# Designing a nanobody against a Pontibacter N-acetyltransferase

The surface we are looking at belongs to an N-acetyltransferase from Pontibacter. Our binder, a nanobody, covers a helix near the target's C-terminus and a neighboring loop from early in the chain, rich in glutamine and glutamate. Every structure and every effect on binding here is computed, and none has been tested by experiment.

Here is the target: MEFLIRLATPQDMPWINAQYRTVQFQESELHHEIILLATNGGQPAGMGRLVKVSDEVLELGGMFVCEPYRGSGLARKLVKALLEKAGPKTIYCLPFAHLRAFYESCGFEPVADHASVPGKVLEKWTWCNQTYPDKTLLLTQQT

And here is the starting nanobody: QVQLQESGGGLVQAGGSLRLSCAASGNIDSRDPMGWYRQAPGKEREFVAAIWYGGGTIYADSVKGRFTISRDNAKNTVYLQMNSLKPEDTAVYYCASGYFSYWGQGTQVTVSS

Numbering runs sequentially along each chain, with no antibody scheme. At the outset, the binder's CDR3 lies along the target helix around W127, while CDR1 and CDR2 reach the target loop around Q26.

1. We begin in CDR1 with D29S/P33I, which, from what the model says, likely diminishes binding greatly. I33 touches target W127 as the proline did, but S29 gives up a marginal contact with target K120, and binder D32 loses its salt bridge to that lysine. Perhaps proline's rigidity holds this loop in place. We keep the starting design.

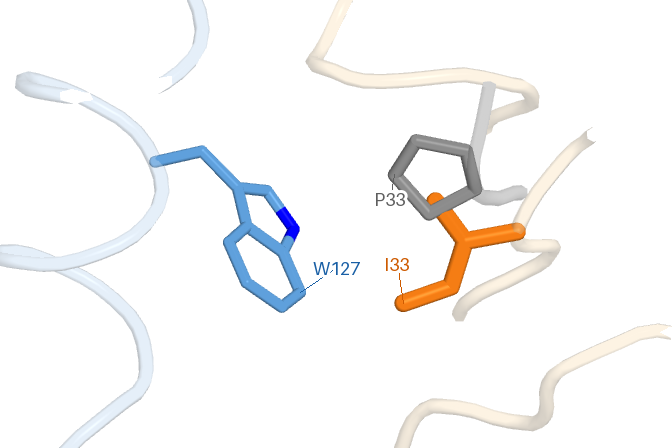
P33I beside target W127, with the old side chain gray, the new one orange and target residues blue. The close-ups each come from a single predicted structure, whose polar contacts are dashed; the text goes by what most predictions agree on, which may be fewer bonds.

2. Once Y99H/F100I is introduced in CDR3, the predicted interaction weakens sharply. Y99 had rested against target K120, E123, K124 and W127, and F100 against target T126, W127 and Q130. The variant cannot be placed reliably, so we have no new contacts to read. Shrinking both side chains may remove too much surface.

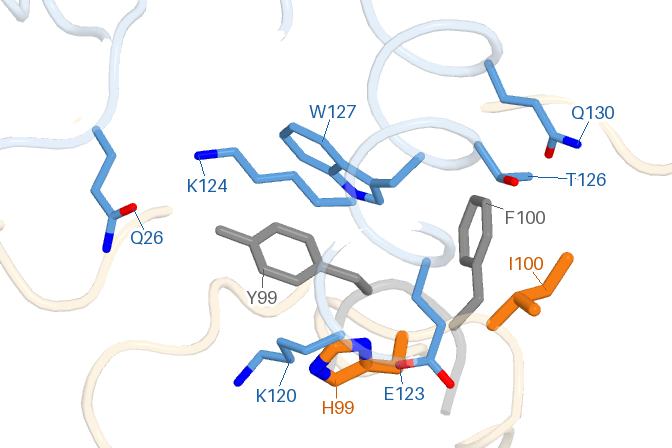
Y99H/F100I laid onto the earlier pose, near target K120, E123, K124, T126, W127 and Q130.

3. On the matter of F100L/S101R, also in CDR3, predicted binding improves. Leucine keeps the phenylalanine's contacts with target T126, W127 and Q130. Arginine turns the serine's hydrogen bond to target E123 into a salt bridge, a plausible source of the gain, though the mutations arrive together. This becomes the best design so far.

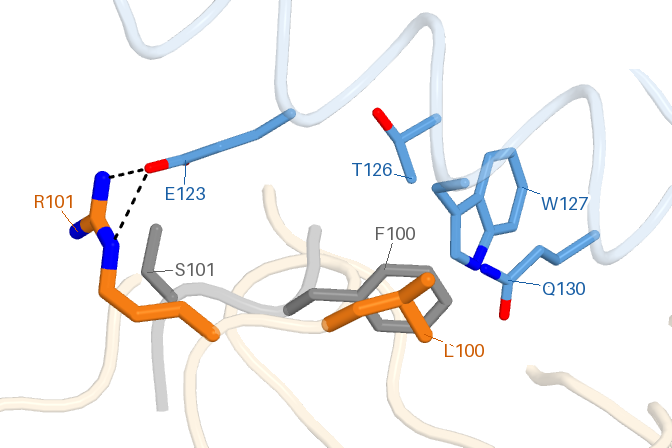
F100L/S101R with target E123, T126, W127 and Q130.

4. The model says W52Y/L100Y likely costs a great deal of binding. In CDR2, Y52 holds on to target F25, Q26 and W127, lets go of Q24 and hydrogen-bonds to Y132. Y100 adds a hydrogen bond to target Q130, while binder G54 loses its backbone bond to target R21. The new bonds may not repay the cost of taking two hydroxyls out of water.

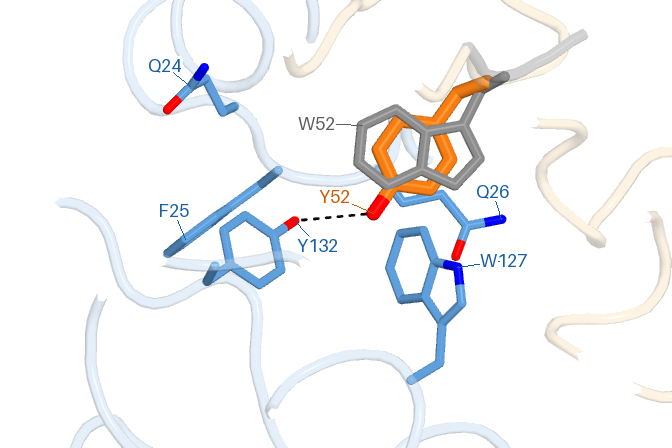
W52Y among target Q24, F25, Q26, W127 and Y132.

5. Once G55R/L100R is in place, the computed interaction is much weaker. R55, in CDR2, only grazes target R21 and E27. R100 hydrogen-bonds to target Q130 but abandons the leucine's contacts with T126 and W127, which suggests that a charge is a poor substitute for hydrocarbon beside the tryptophan.

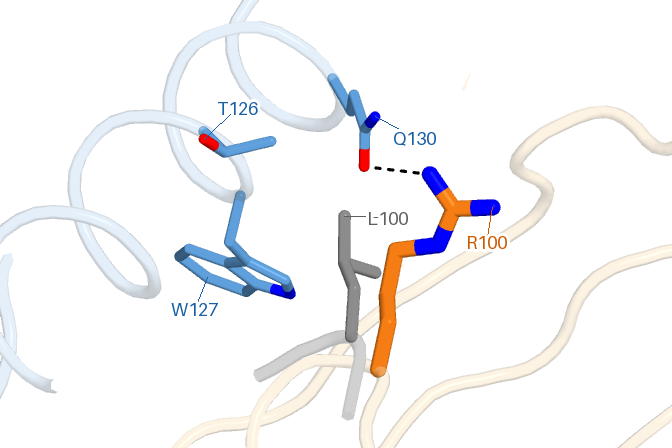
L100R with target T126, W127 and Q130.

6. As for R31F/I58K, predicted binding suffers badly. In CDR1, F31 keeps the backbone bond to target Q26 and touches E29 and H32, but cannot replace the arginine's salt bridge to target E33. In CDR2, K58 stays near target Q24, T131 and Y132 but leaves W127. Either loss could matter.

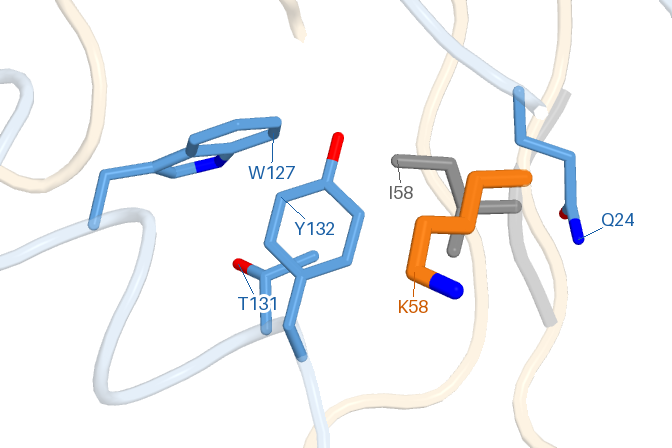
I58K among target Q24, W127, T131 and Y132.

7. From what the model says, P33V/Y99S likely diminishes binding severely. Both original residues lay against target W127, and the tyrosine also spanned K120, E123 and K124. No trustworthy pose emerges. That is also what happened in our earlier variant lacking Y99, so I suspect its broad ring helps seat the binder.

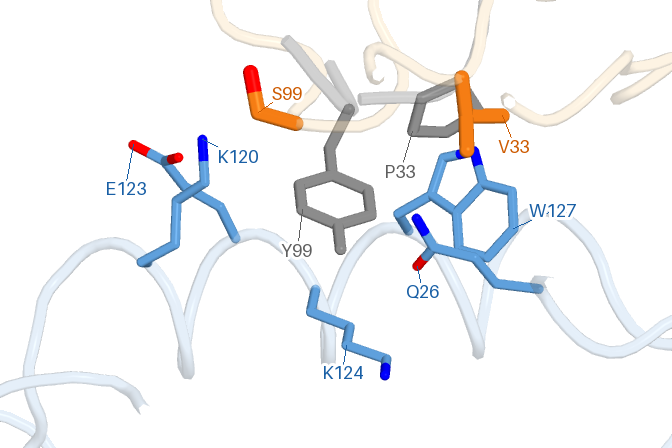
P33V/Y99S laid onto the earlier pose, near target Q26, K120, E123, K124 and W127.

8. With T57S/R101G introduced, the modeled interaction weakens greatly. T57, in CDR2, had only brushed target Q24, whereas R101 made the salt bridge to target E123. The new arrangement is too uncertain to read, but glycine cannot form that bridge and may also loosen CDR3.

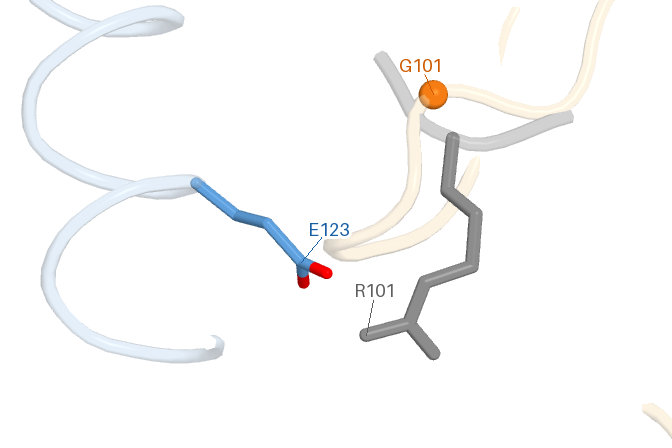
R101G laid onto the earlier pose, beside target E123.

9. On the matter of R31H/G56I, predicted binding suffers heavily. H31 retains the backbone bond to target Q26 without the salt bridge to E33. In CDR2, I56 reaches target Y20, R21, Q24 and E27, where glycine merely skimmed R21, yet binder W52 loses target Q24 and G54 loses its bond to target R21. The added bulk may displace its neighbors.

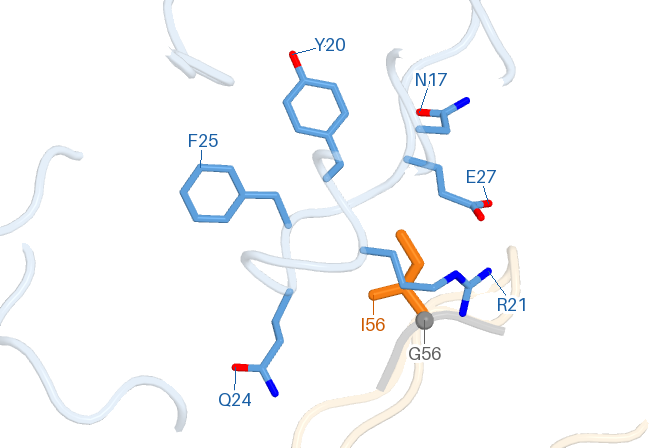
G56I near target Y20, R21, Q24 and E27.

10. By the model's account, W52F/Y53R in CDR2 likely enhances binding. The smaller F52 gives up target Q24 but still meets F25, Q26 and W127. Y53 had no consistent partner, while R53 forms a salt bridge with target E29. A positive charge seems well suited to this acidic loop, although we cannot divide the credit. We carry both mutations forward.

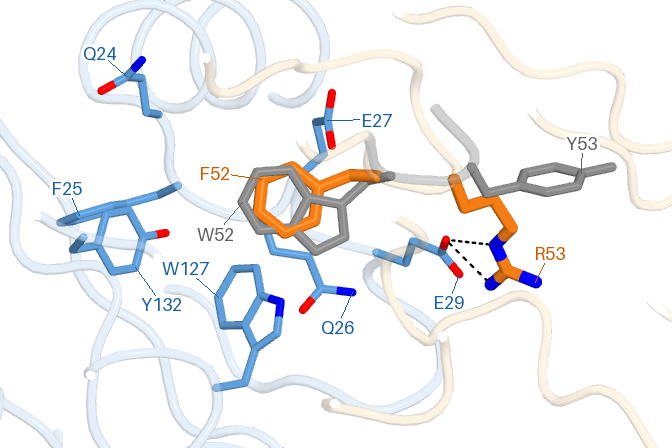
W52F/Y53R with target F25, Q26, E27, E29 and W127.

11. Once G56Y/L100V is introduced, the predicted interaction weakens markedly. G56 had a backbone hydrogen bond to target E27; the tyrosine instead leans on R21 and Q24. V100 keeps target W127 and trades Q130 for E123 and T126. Meanwhile binder I58 loses target W127 and Y132, so bulk at 56 may again be disturbing CDR2.

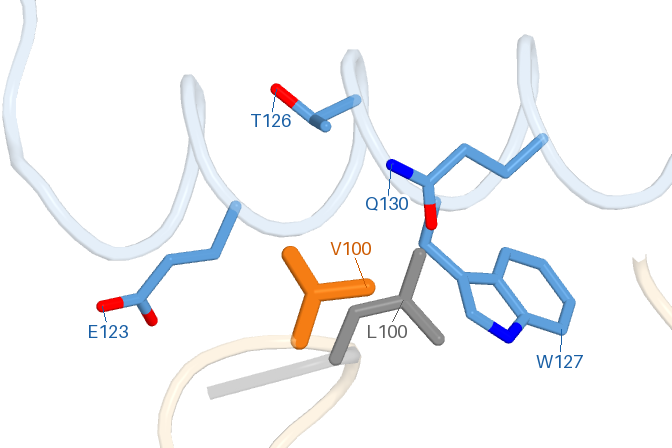
L100V with target E123, T126, W127 and Q130.

12. Turning to F52L/G54Y, predicted binding suffers. L52 keeps target Q26 and W127 but falls short of F25. Y54 goes from glycine's faint contacts to lying against target E27 and E29, with hydrogen bonds to E29 and, through its backbone, R21. Those additions apparently do not offset losing the ring at 52 or the flexibility at 54.

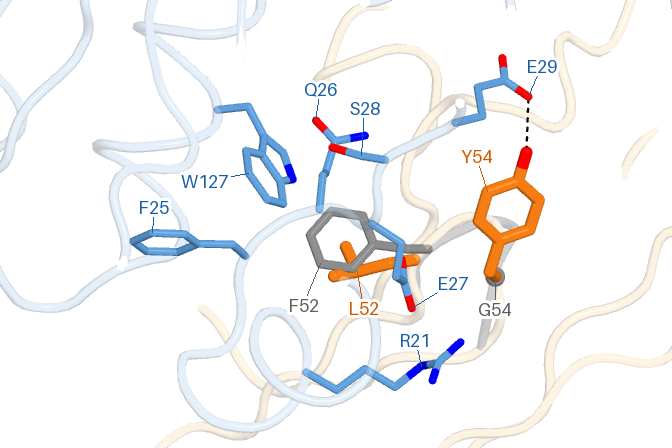
F52L/G54Y with target R21, F25, Q26, E27, E29 and W127.

13. From what the model says, D29E/G55W likely diminishes binding a great deal. In the best design so far, D29 forms a salt bridge with target K120. The longer glutamate has the same charge but only grazes target H32, and W55 scarcely reaches target R21. Binder R31 also loses its backbone bond to target Q26, hinting that CDR1 has shifted.

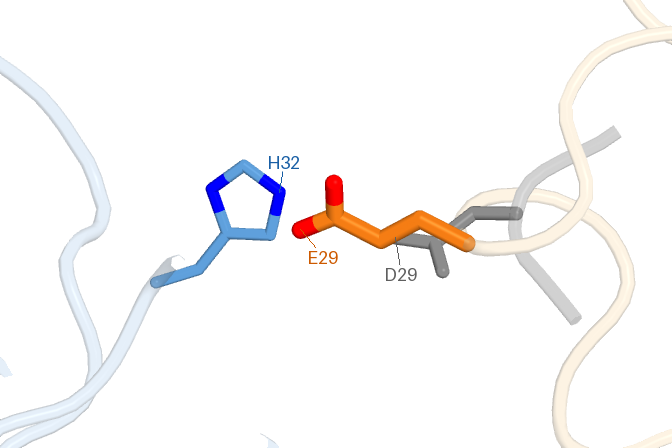
D29E near target H32, with the old binder laid onto the new pose.

14. Once P33F/L100M goes in, the computed interaction is far weaker. F33 still touches target W127, and M100 still touches W127 and Q130, so their own contacts do not explain it. Elsewhere, binder R53 loses its bridge to target E29 and binder I58 comes off W127, possibly because the larger residue at 33 crowds the site.

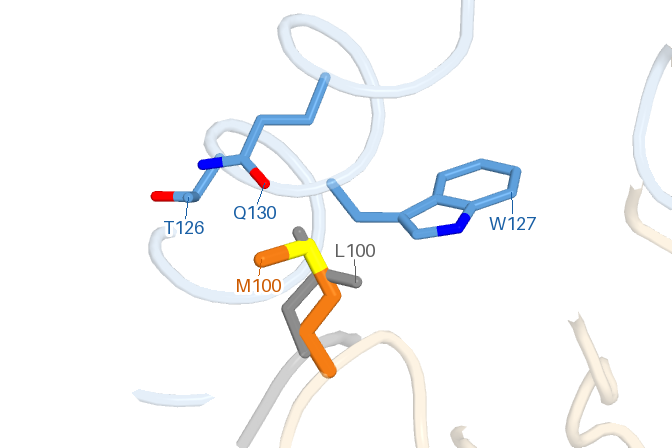
L100M with target T126, W127 and Q130.

15. On the matter of G54R/I58S, predicted binding drops steeply. R54 lies against target E27 and E29 without forming a salt bridge, and its backbone bonds to target R21. S58 hydrogen-bonds to target Q24 but forfeits the isoleucine's contacts with W127, T131 and Y132. A small polar residue probably leaves that aromatic patch poorly covered.

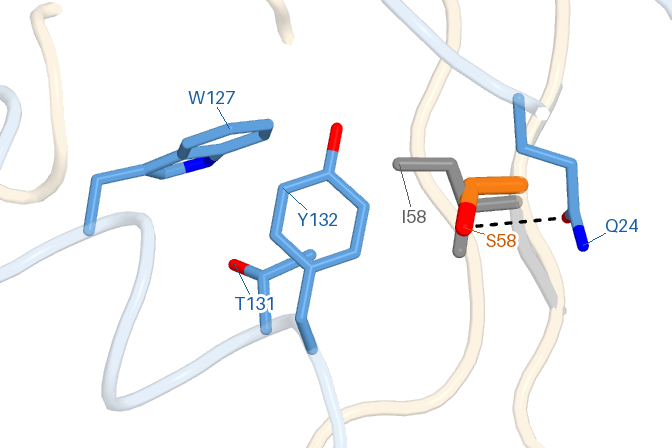
I58S among target Q24, W127, T131 and Y132.

16. The model says D32S/P33Q in CDR1 likely diminishes binding. Q33 stays against target W127, but S32 exchanges the aspartate's salt bridge with target K120 for a glancing contact with Q26. The lost charge, the lost proline or both may be responsible.

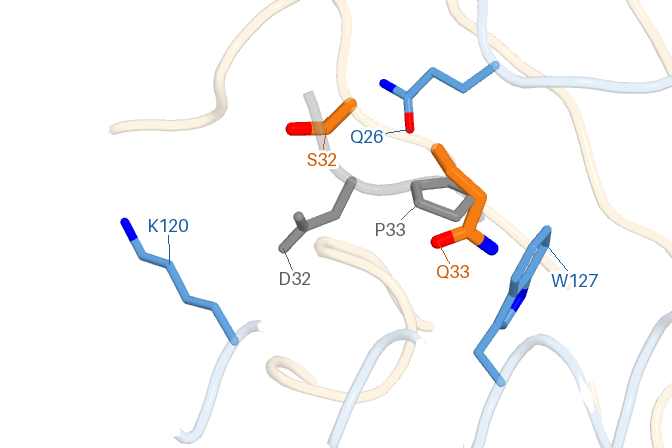
D32S/P33Q with target Q26, K120 and W127.

17. Once I58F/L100I is introduced, the predicted interaction strengthens. F58 meets the same target residues as isoleucine, Q24, W127, T131 and Y132, and its ring may fill the space better. I100 keeps target W127 and trades Q130 for E123 and T126, as valine did in a variant that fared poorly, so that shift is no guarantee. Binder R31 also settles against target Q26, E27 and S28. This is now the best design so far.

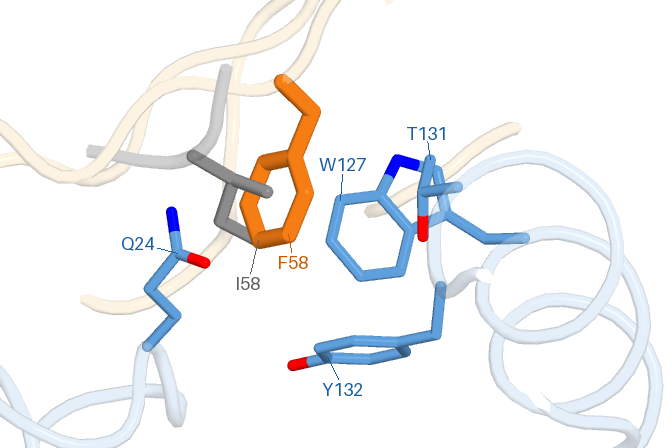
I58F among target Q24, W127, T131 and Y132.

18. As for F52V/R101H, predicted binding suffers greatly. V52, like leucine before it, keeps target Q26 and W127 but loses F25. H101 hydrogen-bonds to target E123, giving up the arginine's salt bridge and its contact with K120. Both reach and charge are reduced, and either may contribute. We keep the previous design.

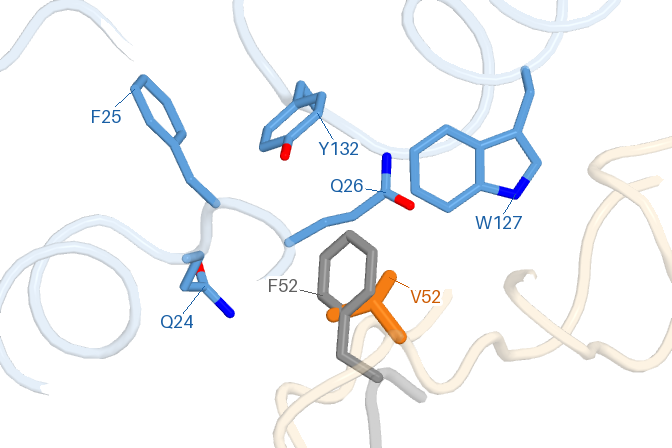
F52V near target F25, Q26 and W127.

The best design overall is therefore variant 17, which differs from the start by W52F/Y53R/I58F/F100I/S101R. It has a confidently modeled interface and is predicted to bind far better than the starting nanobody.

Here is its sequence: QVQLQESGGGLVQAGGSLRLSCAASGNIDSRDPMGWYRQAPGKEREFVAAIFRGGGTFYADSVKGRFTISRDNAKNTVYLQMNSLKPEDTAVYYCASGYIRYWGQGTQVTVSS

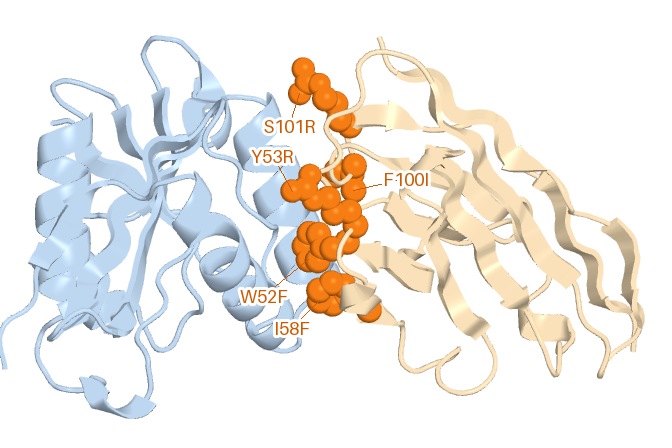
The whole final complex, with the target pale blue, the binder pale orange and side chains that differ from the start as orange spheres.

So what does this target want? The mutations came in pairs, so these lessons are inferences. The predictions favor a largely nonpolar surround for target W127, supplied by binder P33, F52, F58, Y99 and I100. They favor phenylalanine at 52, where it reaches target F25, and at 58, beside target Y132. At 99 they favor keeping tyrosine, and at 100 leucine or isoleucine, although isoleucine fared poorly when paired with Y99H.

Around that center, the predictions favor arginines facing the target's glutamates: binder R31 with E33, R53 with E27 and E29, and R101 with E123. They disfavor the variants that replace P33, shorten or neutralize the CDR1 and CDR3 charges, put polar or charged side chains at 58 or 100, or add bulk to the glycines at 54 to 56, even when that bulk brings new contacts.